The target is pyrimidine 5'-nucleotidase from Chloroflexota.

Target sequence: MIKVLAFDLDETLYPPRTGLMEAINERIKLYMVEKLGFNPQEVDRIRQNYYLTYGTSLRGLMVEHNIDPDDYLRFVHDVPLERYLSPNNREFREALSRIPLEKVIFTNASREHALNIINYLGLAGLFSRIVDIRDLNFICKPNHQAYERFLEIVGVKGEECILVDDTPRNLVAAKAFGIITVLIGGEPQEGVDFVIQTLAEIEGVVKEILAVEKMKG

Starting minibinder: DEPLRLLYRLLAVALDAAARGEKSYYNASTLVNRFIKLHAGELREDGRPLSLEEARARVERFLERYGASRDSSIRERIARMSEEEAVAFVAAR

This is the structural model for those sequences.
């Protein structure tokens, strides 16, 4: 039986191409240059190397430079949301309120960033849990350990969970756990059970999934 | 009864989406496949429950044949069919 509807945060709860992720990426580059003394011309290459080697830039910085991850997260997420995001989400808020599932956030970002976005978007009170990068022990999606930890924290089996995410490889990894996968903003592809283009569409998709899953045979 | 009524509705949604050329056909197809996986044993032919493979094959042939159909009335016909009529309709296609 489906129990949990999980959402990625960035570019899932708000659309891509708002400028917010670019602003965060610029903060990451600034952190590396100003706090750690990296050569500005080498930052992009080093971040890509850490991504390939360790799974994220943050892991690479933790392993190679012994940074304080709390200091990093405070610095890189210090961006003015009002510059990039619209707070008008009434249609989605109403749709989400009607869904009879526990709603949770499953993010590679910090809890503080997630709360700031949720509050700014007018979605306060709709999510019972935020499973953030610290809860994941700094091992991010799409690493399988992230999903093991997520399911343990929420207390459900993968088959009891629906995950909405904008990143196909995060959904592909989720399939290995029996999680029902919903891609927002993309095309049908392997590892993706459902595709939506706007968040308002999630209510209809979830209702159909529940109808099929709750049938008595 | 309830499982077969759900299958009819999912088939109708899939055909309607396909007739309009909408990407929502993918989602409807996924729902049909999940229905078959969970409920194939509740589908009948001559009083015998279908195997998973038999149920999947019949529904897939139906959707392939009518997935690009311009006959918008098929959805309405499916919605009003009895269990025996729907099985026969899918089997005939």
């Amino acid at each position: 039986m489906i129990k949990v509807l999980a959402f990625d945060l960035d570019e899932t709860l708000y659309p891509p191409r708002t400028g917010l992720m670019e602003a965060i990426n610029e903060r990451i580059k600034l952190y590396m240059v100003e706090k750690l003394g990296f050569n500005p011309q080498e930052v992009d290459r080093i971040r890509q190397n850490y991504y390939l080697t360790y799974g994220t830039s943050l892991r690479g910085l933790m392993v190679e430079h012994n940074i304080d991850p709390d200091d990093y997260l405070r610095f890189v997420h210090d961006v003015p949301l009002e510059r990039y995001l619209s707070p008008n989400n009434r249609e989605f808020r109403e749709a989400l309120s009607r869904i009879p599932l526990e709603k949770v956030i499953f993010t590679n970002a910090s809890r503080e960033h997630a709360l700031n976005i949720i509050n700014y978007l007018g979605l306060a009170g709709l999510f019972s849990r935020i499973v953030d990068i610290r809860d994941l022990n700094f091992i991010c999606k799409p690493n399988h350990q992230a999903y093991e930890r997520f399911l343990e924290i929420v207390g459900v089996k993968g088959e009891e969970c629906i995950l909405v995410d904008d990143t196909p490889r995060n959904l592909v990894a989720a399939k290995a756990f029996g999680i029902i996968t919903v891609l927002i903003g993309g095309e049908p592809q392997e590892g993706v059970d459902f595709v939506i283009q706007t968040l308002a569409e999630i209510e209809g998709v979830v209702k159909e999934i529940l109808a099929v899953e709750k049938m008595k045979g | 009864d309830e499982p077969l009524r759900l299958l009819y509705r999912l088939l109708a949604v899939a055909l309607d989406a396909a007739a309009r050329g909408e990407k929502s056909y993918y989602n409807a197809s996924t729902l049909v496949n999940r229905f078959i996986k969970l409920h194939a044993g509740e589908l009948r032919e001559d009083g015998r429950p279908l195997s998973l493979e038999e149920a999947r094959a019949r529904v897939e042939r139906f959707l392939e044949r009518y997935g690009a159909s311009r006959d918008s009335s098929i959805r309405e016909r499916i919605a009003r069919m009895s269990e025996e009529e729907a099985v026969a309709f899918v089997a005939a296609r």

Every structure and binding outcome here came from computation, not experiment.

The first variant put N27L and T30Y into the binder's second helix, and predicted binding was sharply reduced. N27 and T30 had hydrogen-bonded to the target's backbone at V195 and D193, respectively, and both had rested against its F194. The variant had no reliable pose, perhaps because leucine's side chain cannot hydrogen-bond and tyrosine is much bulkier than threonine.

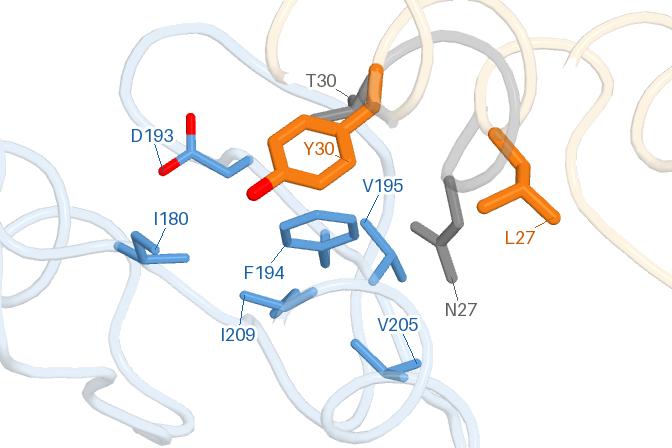
N27L and T30Y on the earlier pose near target D193, F194 and V195, with old side chains gray, new ones orange and target residues blue. Throughout, dashed lines are the polar contacts of just the one model drawn; the text counts only contacts that most of the models share.

R9H with R34P was computed to be highly unfavorable. The arginines had formed salt bridges, R9 in the first helix with target E208 and R34 with E213. The model could not place this variant with confidence. Both replacements give up a dependable positive charge, and proline may also have distorted the second helix.

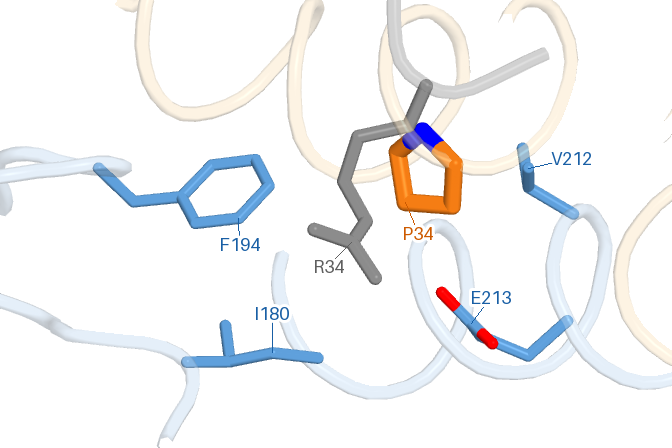
R34P on the earlier pose, near target I180, F194 and E213.

R9E and L31V made the binder far less likely to bind, by the model, and left its position uncertain. Glutamate would face a like charge in target E208, while valine might be too short to fill L31's place against F194, E208 and I209.

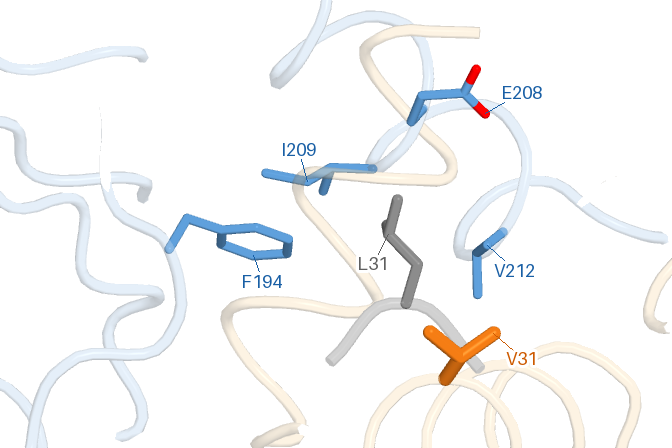
L31V on the earlier pose, facing target F194, E208 and I209.

The combination of L6Q and K23H was superior by the score and became the working design. H23 traded lysine's salt bridge with target E187 for contact with V195, a nonpolar surface that may suit its ring. Q6 kept only M215 of leucine's partners, but the binder's L10 and F35 now reached V212, even as L38 lost contacts. Neither mutation could be credited alone.

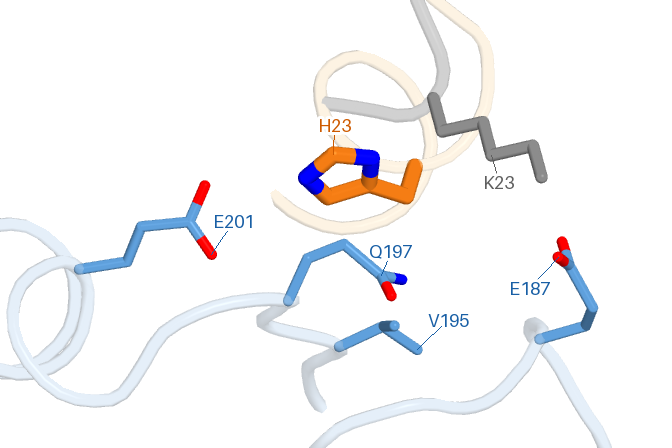
K23H near target E187, V195 and Q197.

For E2A and P3A, at the start of the first helix, the predicted effect was strongly negative, and no trustworthy pose emerged. Both original residues had only grazed target M215, so the contacts did not explain the drop.

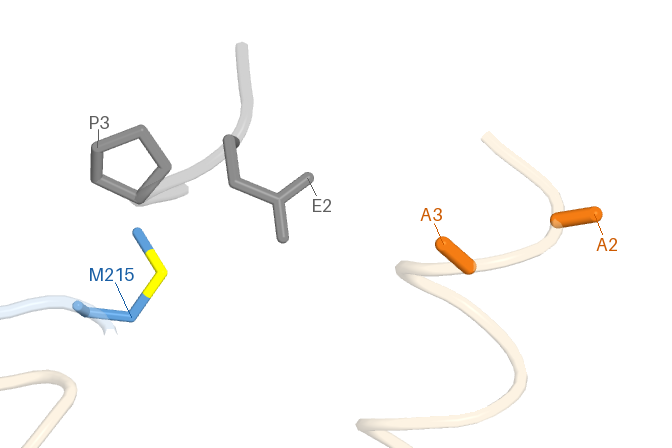
E2A and P3A on the earlier pose, beside target M215.

Predicted binding was reduced by R9Y with H23D. Y9 lost the salt bridge to target E208 and found no stable partner. D23 kept V195 and hydrogen-bonded to Q197, but it brought a negative charge close to E187, and repulsion may have outweighed the new bond.

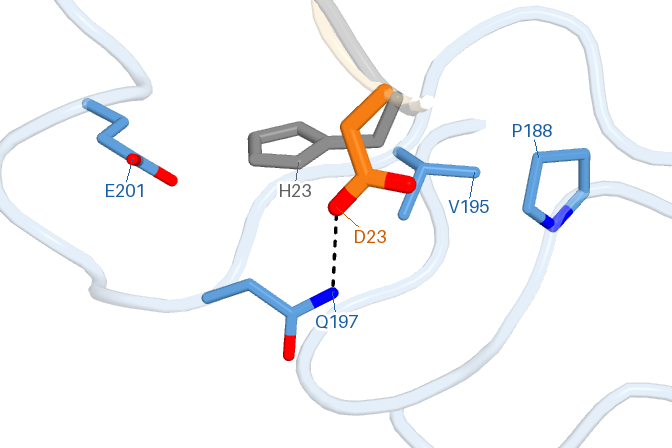
H23D near target P188, V195 and Q197.

Y26F plus R34Y was far inferior by the score, with no dependable pose. Y26 had lain against target P188 and V195 and hydrogen-bonded to the backbone of V192, a bond that phenylalanine, lacking the hydroxyl, presumably could not keep. Tyrosine at 34 also removed the charge that had paired with E213.

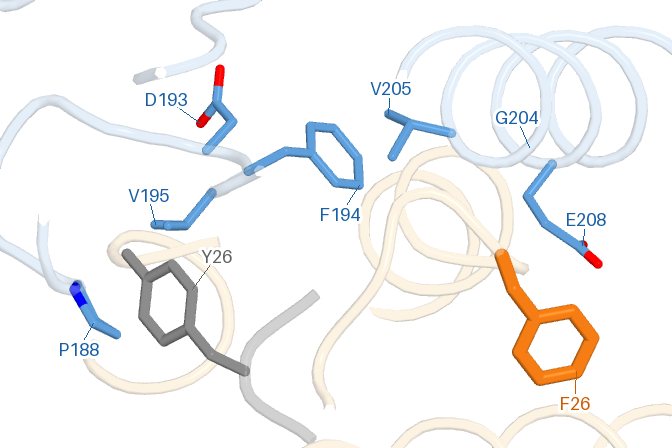
Y26F on the earlier pose, near target P188, F194 and V195.

P3M and L31K were computed to be very unfavorable, and the binder's placement was unresolved. P3 had merely brushed the target. The likelier cause was lysine at 31, which would push a charge against the hydrophobic F194 and I209, despite the acidic E208 nearby.

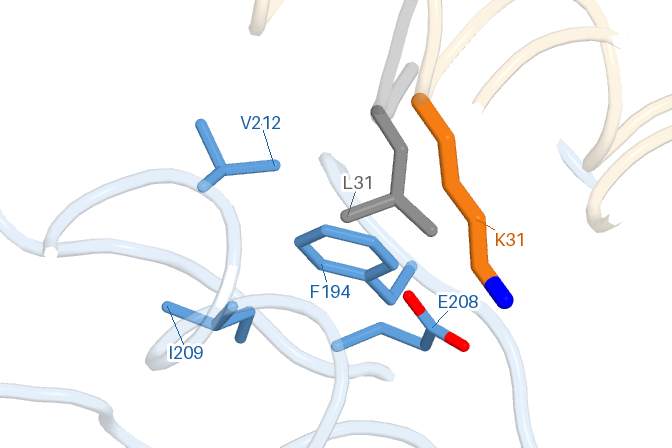
L31K on the earlier pose, facing target F194, E208 and I209.

With S29K and H39F, predicted binding was improved, and both joined the working design. Position 29 had no lasting target contact before or after. F39 gave up histidine's hydrogen bond to the backbone of target V212 and lay against M215 and K216, whose long side chains plausibly suit a nonpolar ring. The binder's R9 lost its salt bridge, suggesting that this pairing was dispensable.

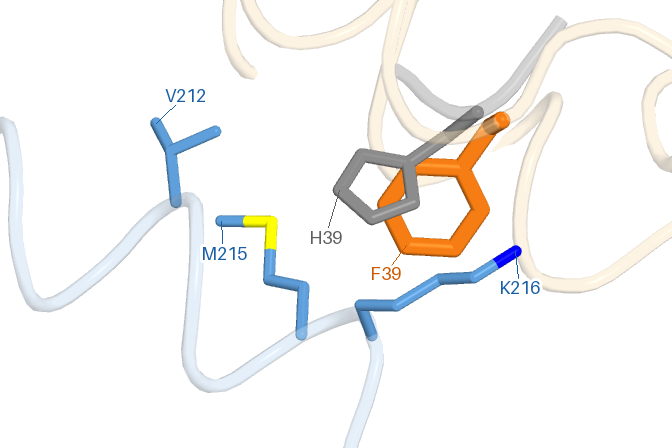
H39F beside target V212, M215 and K216.

The loop mutations L43I and P49V made the design more likely to bind, by the model, and were carried forward. Neither position held a steady contact with the target, so any benefit was probably indirect. The binder's L38 switched from target E213 to K216, and Y26 stopped packing against V192, but these shifts offered no clear explanation.

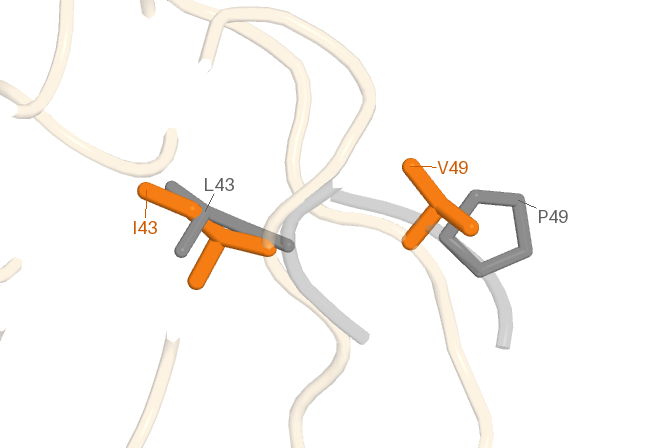
L43I and P49V, with no target residue close enough to draw.

Next came R5D and V13R in the first helix, and the predicted effect was strongly negative. Neither original residue had engaged the target consistently, and R13 only skimmed M215. Farther away, the binder's H23 lost its hold on E187, P188 and V195, hinting that the whole binder had shifted.

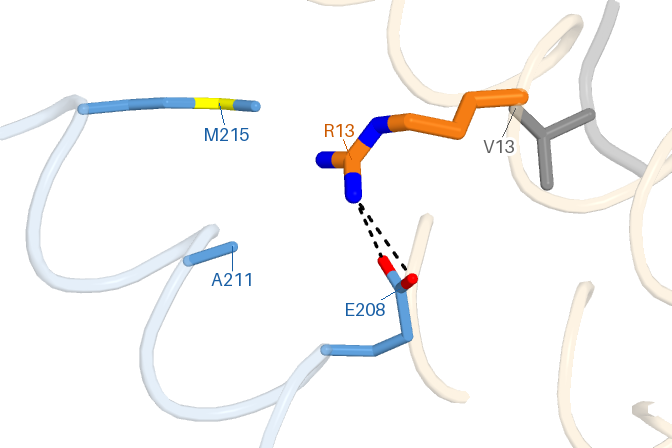
V13R near target E208, A211 and M215.

When V13R was paired with A14L, predicted binding was essentially unchanged, and the working design stayed. Both positions gained contact with target E208, R13 through a salt bridge and L14 through packing. Losses may have offset these gains, as the binder's Q6 left M215 and H23 left E187 and P188.

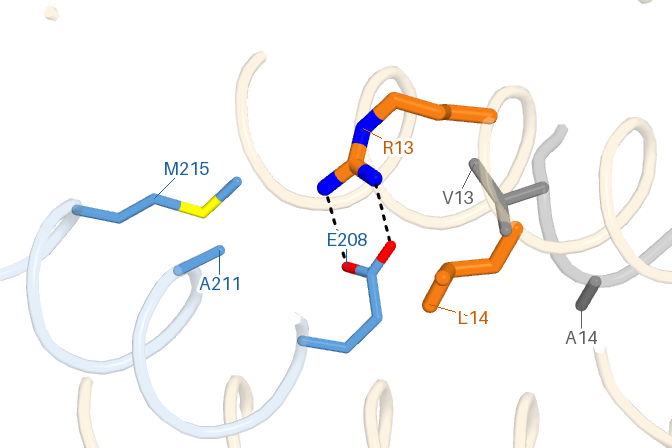
V13R and A14L near target E208, A211 and M215.

Y26P with F35Y was much inferior by the score. Y35 kept phenylalanine's contacts with target V212 and M215, whereas P26 retained only P188, losing V195 and the backbone bond to V192. The binder's neighboring H23 lost contacts too. Proline, short and poorly suited to a helix, was the more plausible cause.

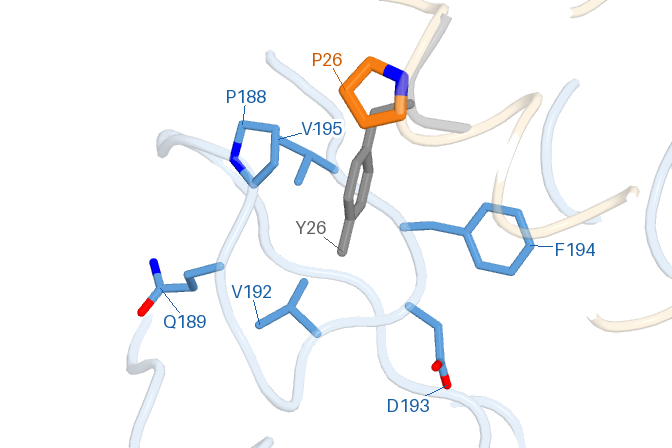
Y26P near target P188, V192 and V195.

V13R with I74L was computed to be about neutral and was not kept. R13 again formed a salt bridge with target E208, while position 74, in the fourth helix, remained outside the interface. The bridge apparently added little. Two neutral results with V13R also pointed to R5D, or its combination with V13R, as the source of the earlier drop.

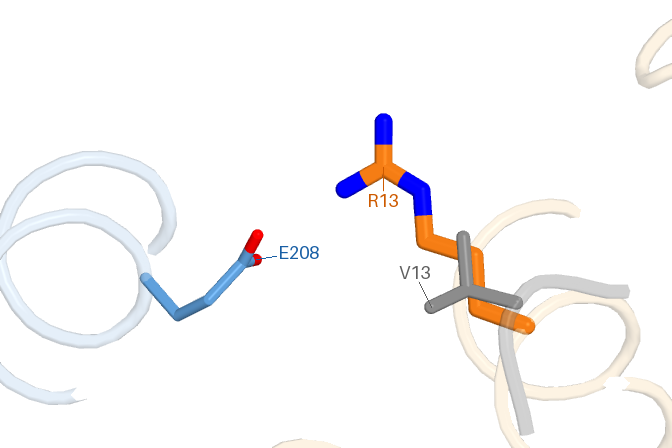
V13R beside target E208.

Y26W and R34Q left the binder much less likely to bind, by the model. Tryptophan kept target P188 but lost V195, and its backbone hydrogen bond went to D193 instead of V192. R34 had by now been packing against I180 and F194, while the shorter glutamine only brushed F194 and V212. Fit seemed to matter at both sites.

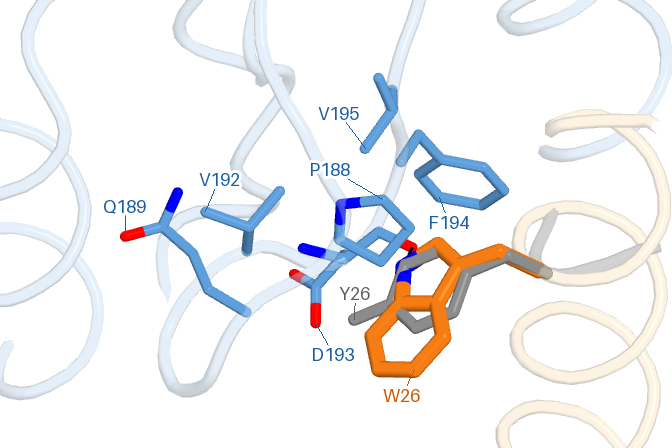
Y26W near target P188, V192, D193 and V195.

Predicted binding was greatly reduced by Y26V and F39E, with no convincing pose. Valine lacks the reach and hydroxyl that tyrosine had used at target P188, V195 and V192. Glutamate could in principle pair with K216, but it removed the ring that had covered M215.

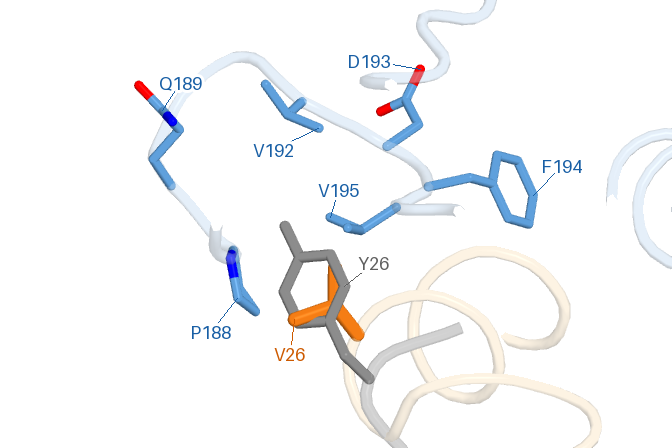
Y26V on the earlier pose, near target P188, V192 and V195.

H23Q with N27T had a large negative predicted effect. H23 had hydrogen-bonded to target E187 and Q197 and packed against P188 and V195, yet Q23 kept no steady contact. T27 still touched F194 but bonded to the backbone of D193 in place of V195. The binder's Y26 and T30 also lost their backbone bonds, suggesting that the helix had slipped along the target.

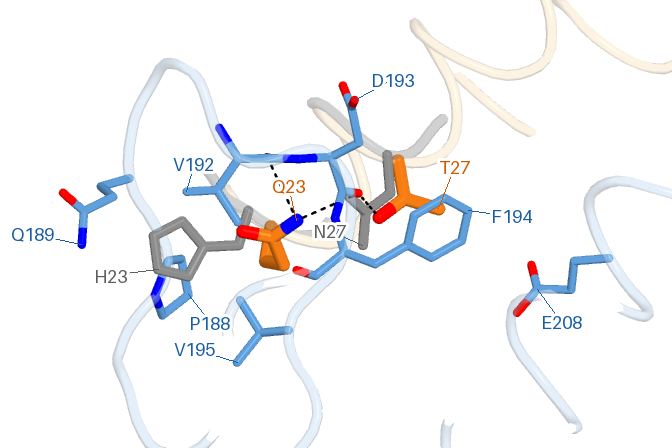
H23Q and N27T near target D193, F194 and V195, with the old binder laid onto the new pose.

The best design combined L6Q, K23H, S29K, H39F, L43I and P49V. It was far superior to the start by the score, and its interface was predicted with confidence.

Final sequence: DEPLRQLYRLLAVALDAAARGEHSYYNAKTLVNRFIKLFAGEIREDGRVLSLEEARARVERFLERYGASRDSSIRERIARMSEEEAVAFVAAR

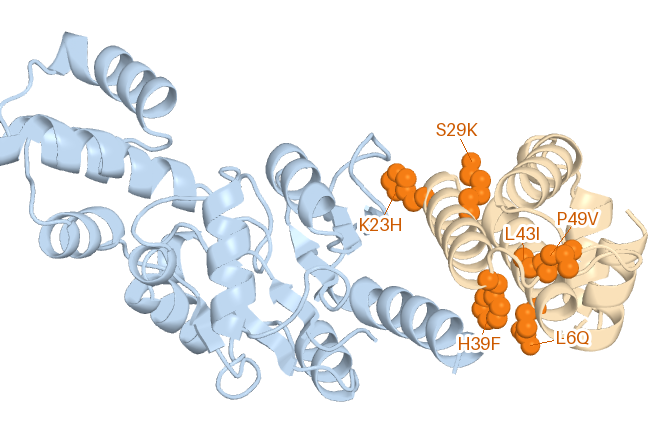
The final complex, with the target pale blue, the binder pale orange and side chains that differ from the start as orange spheres.

Against this target, the predictions favor an interface carried mainly by the binder's second helix, although mutations were always tested in pairs and individual roles remain inferences. At one end, they favor precisely placed polar groups: H23 beside target E187 and Q197, and Y26, N27 and T30 bonding to the backbone of V192, V195 and D193, respectively. Every variant that replaced Y26 fared much worse, even with another aromatic residue.

Farther along, they favor nonpolar packing: L31 against target F194 and I209, the long side chain of R34 across I180 and F194, and F35, L38 and F39 over V212, M215 and K216. The binder's Q6 and L10 support this patch, and its E42 pairs with K216.

The predictions argue against proline within the second helix, an acid at 23 or 39, and a shorter or charged residue at 31. They gave little reward for an added salt bridge to target E208, favoring designs that preserved the backbone hydrogen bonds and kept the hydrophobic surface covered.